Reshaping an antibody Fv against a Thermoprotei phosphohydrolase

The starting design was an antibody Fv that sat on a largely helical face of a phosphohydrolase from Thermoprotei. Every structure here was modelled, and each shift in binding came from prediction, not experiment.

Target: MNRSNIETKLITTVKSLVKIIMGNDEAHGYPHIERVEKLALWIASHYENQVDKELLLISILLHDIGRFTPKANEVNHAVVSAEIAEKILRCLGYPEDRISLVKDIIKSHSYSLNIEPKNIEAKILSDADKLDALGAIGIARVFIHSARFNRSLIDSLNHFKEKIVKLPSLMYTEVARKEAMKRLKIVLDFIKSLEEELKFIGKIDKTKWT

Starting design: VH: QVQLQQSGPELVRPGASVKMSCKASGYTFTNYFIHWVKQRPGQALEWIGMIEPAKGDETLNQKFRGKATLNVDKSSNTAYMQLSSLTSEDSAVYYCARMERTKMYWGQGTTLTVSS VL: DIQMTQSPASLSASVGETVTITCRASENIYPYLTWYQQKQGKSPQLLVYNADKLKEGVPSRFSGSGSGTQFSLKINSLQPEDFGGYFCQHTFGDTYTFGGGTKLEVK

A model of the two together, with the target as the first chain:
Amino acid sequence: MNRSNIETKLITTVKSLVKIIMGNDEAHGYPHIERVEKLALWIASHYENQVDKELLLISILLHDIGRFTPKANEVNHAVVSAEIAEKILRCLGYPEDRISLVKDIIKSHSYSLNIEPKNIEAKILSDADKLDALGAIGIARVFIHSARFNRSLIDSLNHFKEKIVKLPSLMYTEVARKEAMKRLKIVLDFIKSLEEELKFIGKIDKTKWT
Amino acid sequence: QVQLQQSGPELVRPGASVKMSCKASGYTFTNYFIHWVKQRPGQALEWIGMIEPAKGDETLNQKFRGKATLNVDKSSNTAYMQLSSLTSEDSAVYYCARMERTKMYWGQGTTLTVSS
Amino acid sequence: DIQMTQSPASLSASVGETVTITCRASENIYPYLTWYQQKQGKSPQLLVYNADKLKEGVPSRFSGSGSGTQFSLKINSLQPEDFGGYFCQHTFGDTYTFGGGTKLEVK
């Protein structure tokens, strides 16, 4: 298949649906989807003709579609997203065998499900999603989320230290891991500065945060 | 099955250069970085550097800048390392390796002896 | 550059003993620490990644621990096949520095 020719009608339709459903929130809405798409295509460029770009793009667009549904309060959002993706793609006439692949790719992107990715598309989606949680954009996303869910500054700092700084270790591709380490440096410098400012005003103890 | 087959032993004079090879099989060569590691007899491993085969971009340990040069030939699935201005301190076993998250695939090593 | 200090350089022990090898980084490397075993004349083999994650197929008598700048590899109830070389390596950033190694010998 020619890599430069992506089925634009199906992908354009899915993009339109996702844009409406996900809204404009920078942390978890359509802007996040757009950044993950670009990061994923950048990773894919290192694998030449091995990546099914249609499969990858559809999976990227739909990977978070269930995040803000009521069912996501009871079931992992990746499972809910895979179920919704199945229904959308079936209605659009996408082949059943390819729908099954999309579901698998979406499920394996969530670390908390502990599902090993089975193909390069799943590895790329997982890596691209984690890259968007790093660097300056990742810092902004943490605080946008914290403001929405009333997470304190101290709890946000703990989230960086407990999860975000470990994300490079979870990369499947060496290409993404190298970029993740670069983006991690920005996060680590931020954490250091934040800790210093908090110590200065007496909000944290040296023995707990160093 | 993933395999890295390295070129055979080298015996060279001081001041010369040598070029070693690392031929990959059992996977898509351009998908993984190739790392090079030095180990003198009875001593620790030293990371020399790595190369991305798809783009040919090398990253070297500063200690080895000017000493080592990394290249690839995508058509033969082979990585190369050239060592220049050889001294007795360059006598070592040199490994190539493909590093992936939880899996390591090492070549068998190439023994270089630099002798007057 | 991050310096890795591994100790002891040499260790003698008997089958059945429990041993601990330590590795110290010159700066915080978070969990980005890997342990290898190297038998004489062989390529290194991965034991532990991300400080405390055991590679599939490695016996449970091996365990890694630590974070920040202090890390340990513990081998409970040594077996004859456990004697050989052990190395730590940091994987933090864009360089990959090894510790000086530990030679584990039968007493």

Binder residues carry HC or LC for heavy or light chain, numbered sequentially along each chain; unprefixed residues are the target's. The HC loops reached H46, Y47 and Q50, while HC F33 and HC H35 held E174. The LC loops lay over V165, M181 and L188 and hydrogen-bonded to R177. Each mutant was made from, and compared with, the best design so far, the incumbent.

1. The first mutant combined HC F33W and HC K55Y. The CDR-H1 phenylalanine had packed on E174, V175 and K178, its backbone bonding to E174, and the CDR-H2 lysine had bonded to H46. Computed binding went down. The tyrosine found hydrogen bonds to S45, but E174 lost its bonds to HC 33 and HC H35, suggesting that the bulkier tryptophan disturbed that site.

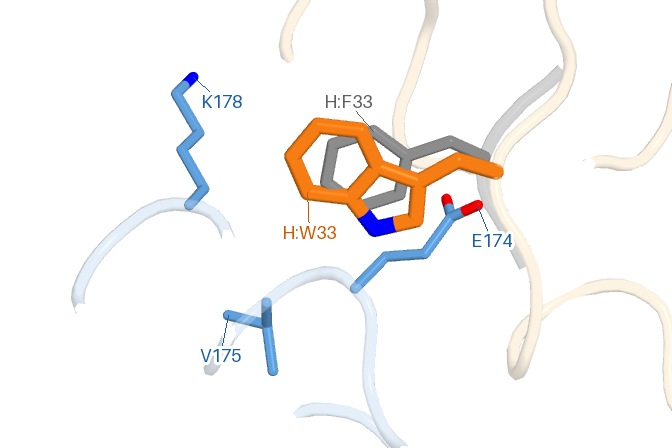
HC F33W beside E174, V175 and K178, with the old side chain gray, the new one orange and target residues blue. These views use one predicted model apiece and draw its polar contacts as dashes; the text counts only contacts that most of the models share.

2. Next came HC T28I in CDR-H1 and LC Y30W in CDR-L1, where the old residues had rested on Q50 and on V165 and L188, respectively. Computed binding went up, making this the incumbent. The isoleucine stayed on Q50, and the tryptophan added K161. Its broader ring probably covered the nonpolar patch better, though either change could have contributed.

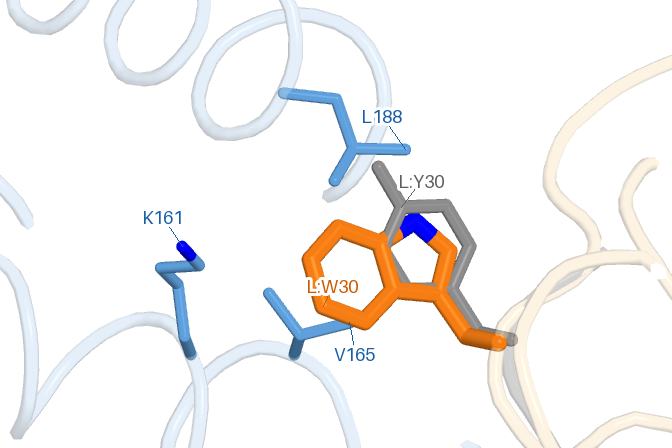
LC Y30W with K161, V165 and L188.

3. HC F33L replaced the ring on E174 and V175, while LC W30Y undid the tryptophan on K161, V165 and L188. Computed binding fell steeply, and no reliable bound arrangement emerged. Because the starting design had docked with LC Y30, the leucine was the likelier culprit.

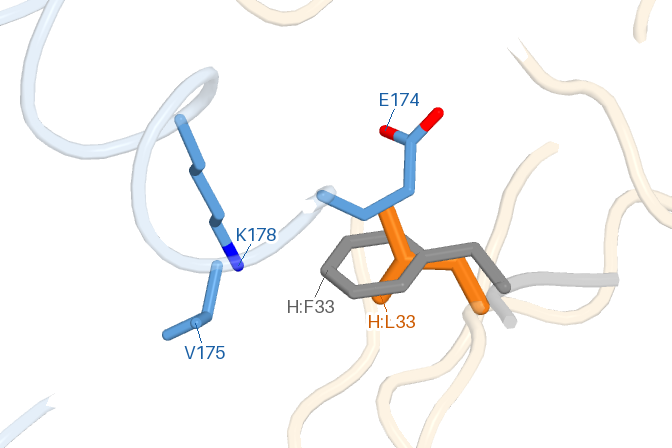
HC F33L with E174, V175 and K178.

4. HC T102Q altered a CDR-H3 residue with no lasting contact, and LC P31F a CDR-L1 proline that only grazed K166. Computed binding rose, and both changes were kept. The glutamine lay against S169 and R177, and the phenylalanine against V165, K166 and S169. Although HC R101 lost its bond to Y172, filling underused positions apparently outweighed that.

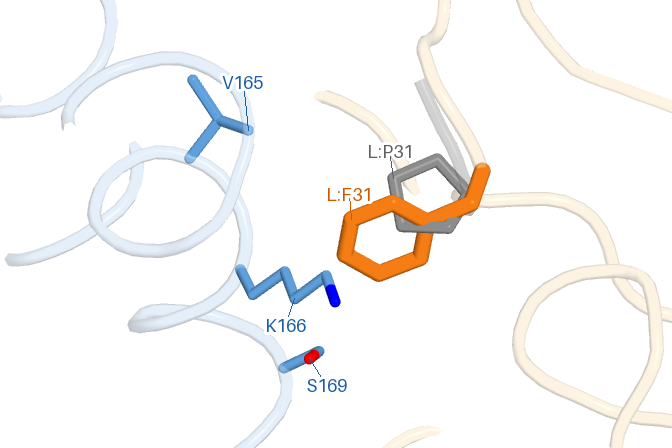
LC P31F with V165, K166 and S169.

5. HC Y32F and LC G93D involved marginal residues, the tyrosine brushing E174 and the CDR-L3 glycine brushing R177 and M181. Computed binding hardly moved, so the incumbent stayed. The phenylalanine made no stable contact. The new aspartate formed a salt bridge with K185, and LC D94 one with K178, but backbone bonds to E174 and R177 disappeared, perhaps cancelling the gain.

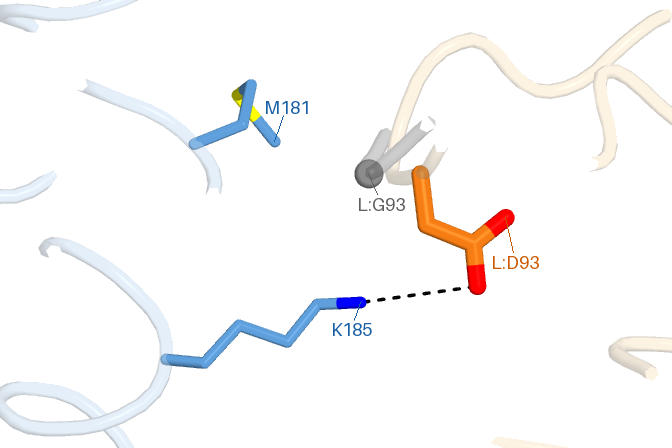
LC G93D with M181 and K185.

6. LC W30Y and LC F31P restored the original CDR-L1, replacing rings that together spanned K161, V165, K166, S169 and L188. This time computed binding dropped. The tyrosine merely skimmed V165 and L188, and the proline V165. Since HC I28 and HC Q102 remained, the result showed that the CDR-L1 pair mattered, presumably through the surface it buried.

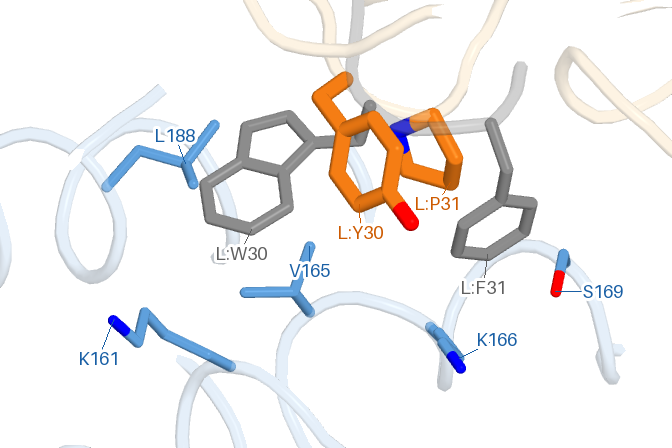
LC W30Y and LC F31P with K161, V165, K166, S169 and L188.

7. HC E52D shortened a CDR-H2 glutamate that bonded to H46, and LC F31P removed the ring on V165, K166 and S169. Down went computed binding. Both replacements made only glancing contact, and LC W30 left L188. Lost reach at either site could explain the decline, which a new salt bridge from LC E27 to K185 did not offset.

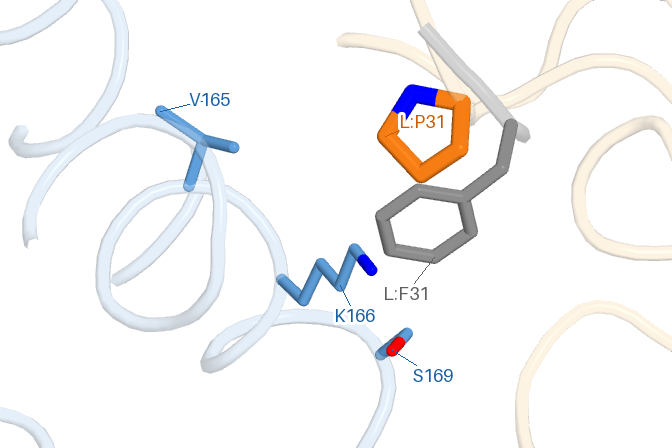
LC F31P with V165, K166 and S169.

8. HC F33I and the CDR-H3 change HC M99G both altered residues packed against E174. The result was a large fall in computed binding. The isoleucine still touched E174, but without the backbone bond, and the glycine offered no lasting contact. Bonds to H46 and K178 also vanished. Losing both a flat ring and a methionine plausibly left this region poorly supported.

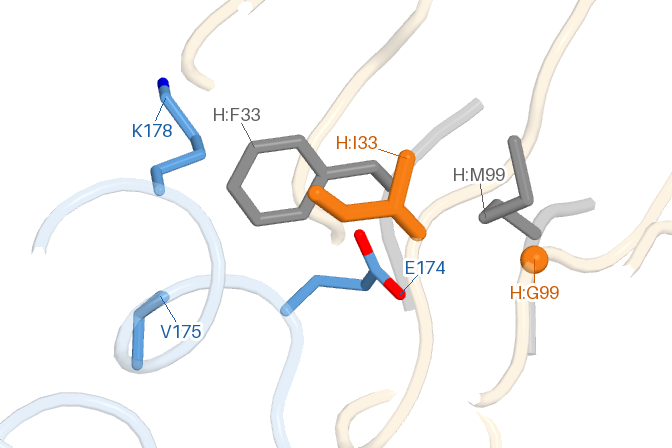
HC F33I and HC M99G with E174, V175 and K178.

9. HC I28S and LC F31D put polar groups where nonpolar ones had met Q50 and the V165, K166 and S169 patch. Computed binding declined. The serine bonded to Q50, while the aspartate touched only K166, forming no salt bridge. New hydrogen bonds elsewhere evidently did not repay the lost packing, perhaps because exposed polar groups are already well satisfied by water.

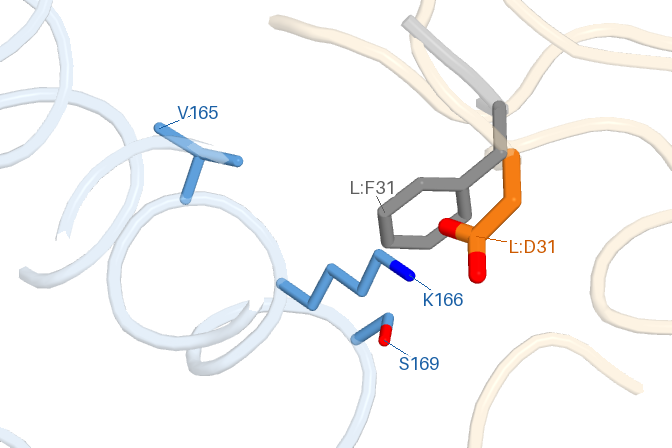
LC F31D with V165, K166 and S169.

10. LC N50R lengthened a CDR-L2 residue at the edge of S169, and LC F92T replaced the CDR-L3 ring on L188. Computed binding went down sharply, with no dependable docked structure. That left no contacts to explain it; a bulky cation near S169 and lost nonpolar cover on L188 were both possible causes.

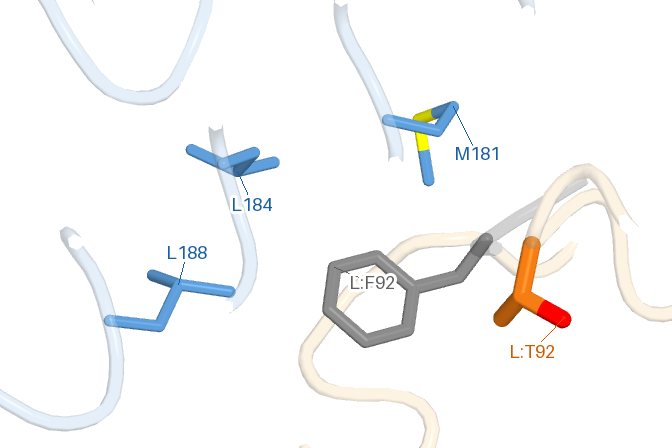
LC F92T with M181, L184 and L188.

11. HC I28H, at the Q50 contact, came with LC Y32S. That CDR-L1 tyrosine had bonded to the V165 backbone and packed on P168, S169 and M181. Computed binding dropped a long way. The histidine still met Q50, but the serine had no steady partner, so the vacated tyrosine site seemed the main cost.

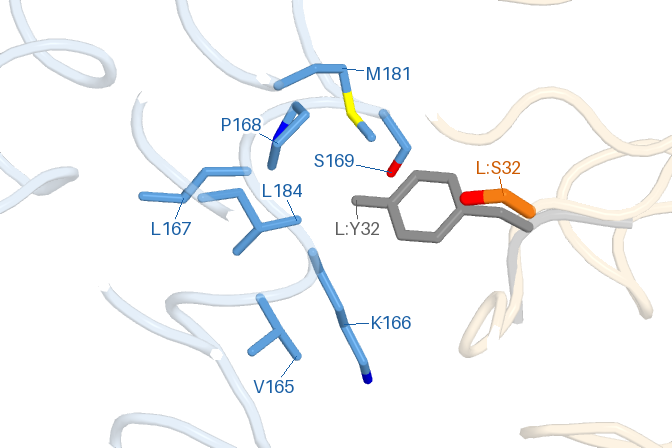
LC Y32S with V165, K166, L167, P168, S169, M181 and L184.

12. HC F33Y added a hydroxyl to the ring on E174, and LC F31L replaced the ring on V165, K166 and S169. Computed binding held about level, and the incumbent remained. The tyrosine packed on E174 and K178, the leucine kept K166, and HC R101 gained backbone bonds. A similarly sized ring at HC 33 and a nonaromatic hydrophobe at LC 31 thus appeared tolerable, at least together.

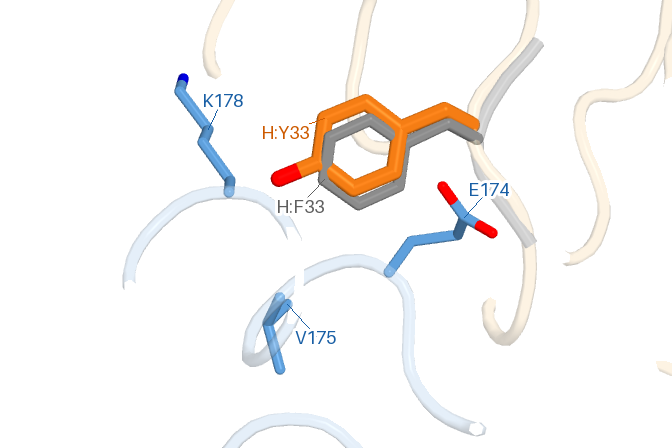
HC F33Y with E174, V175 and K178.

13. LC Y32W enlarged the tyrosine bonded to the V165 backbone, and LC N50K changed the asparagine grazing S169. A steep decline in computed binding followed. The tryptophan reached L184 and the lysine bonded to S169, but the V165 bond was gone and LC W30 slipped off V165. Bulk probably could not replace a well-placed hydroxyl, although this was also another poor result with a cation at LC 50.

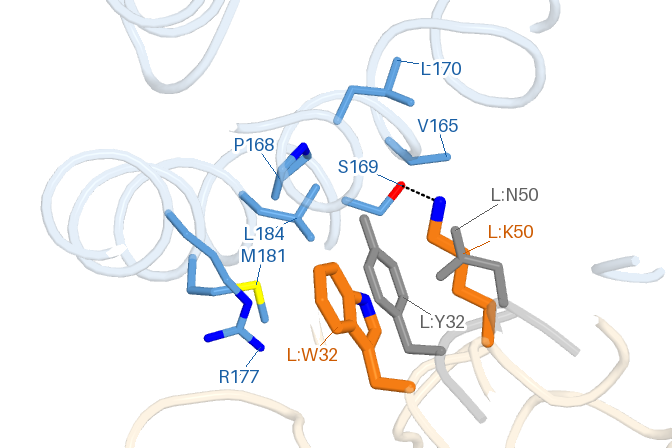
LC Y32W and LC N50K with V165, P168, S169, L170, R177, M181 and L184.

14. HC N31D charged a CDR-H1 asparagine that packed on Y47 and bonded to Q50, while LC F31Y added a hydroxyl over V165, K166 and S169. Computed binding went far down. The aspartate scarcely met Y47 or Q50, and the tyrosine bonded to the K166 backbone but gave up V165 and S169. Since LC L31 had shed those contacts with little overall effect, suspicion leaned toward losing the amide, which can donate hydrogen bonds where aspartate cannot.

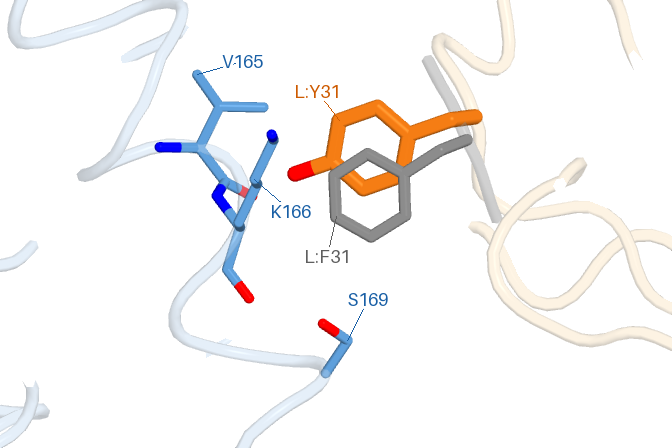
LC F31Y with V165, K166 and S169.

15. LC T91D and LC F92L changed neighbours in CDR-L3, a threonine whose backbone bonded to R177 and the ring on L188. Computed binding went up, and this mutant became the incumbent. The aspartate kept the backbone bond and added a salt bridge to R177, while the leucine still covered L188. Charge pairing was the likely benefit, though the changes were never separated.

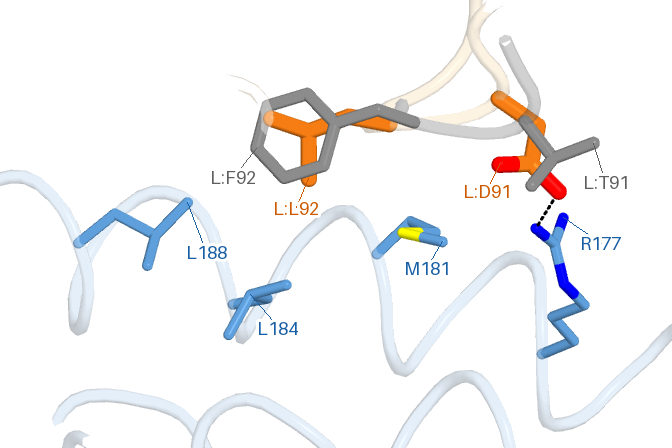
LC F92L and LC T91D with R177, M181, L184 and L188.

That mutant was the best overall, with a confidently modelled interface and computed binding far above the start. It carried HC T28I and HC T102Q, along with LC Y30W, LC P31F, LC T91D and LC F92L.

Final design: VH: QVQLQQSGPELVRPGASVKMSCKASGYIFTNYFIHWVKQRPGQALEWIGMIEPAKGDETLNQKFRGKATLNVDKSSNTAYMQLSSLTSEDSAVYYCARMERQKMYWGQGTTLTVSS VL: DIQMTQSPASLSASVGETVTITCRASENIWFYLTWYQQKQGKSPQLLVYNADKLKEGVPSRFSGSGSGTQFSLKINSLQPEDFGGYFCQHDLGDTYTFGGGTKLEVK

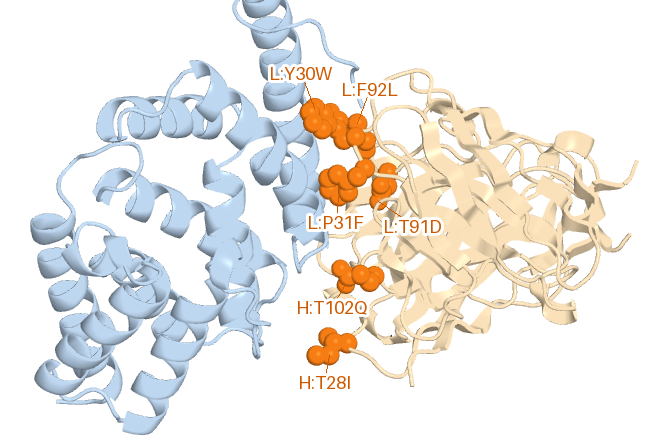
The whole final complex, with the target pale blue, the binder pale orange and side chains that differ from the start as orange spheres.

So what did this target want? The predictions favored nonpolar cover from V165 and K166 across to L188, supplied by tryptophan at LC 30, phenylalanine or perhaps leucine at LC 31, and leucine or phenylalanine at LC 92. They favored tyrosine at LC 32 for the V165 backbone, aspartate at LC 91 for R177, and phenylalanine or tyrosine at HC 33 against E174, beside HC H35. At the edge, they favored keeping HC N31 for Q50 and HC E52 for H46.

With the caution that changes always came in pairs, the predictions argued against aliphatic residues or tryptophan at HC 33, resizing LC Y32, cations at LC 50, and trading nonpolar packing for scattered polar contacts.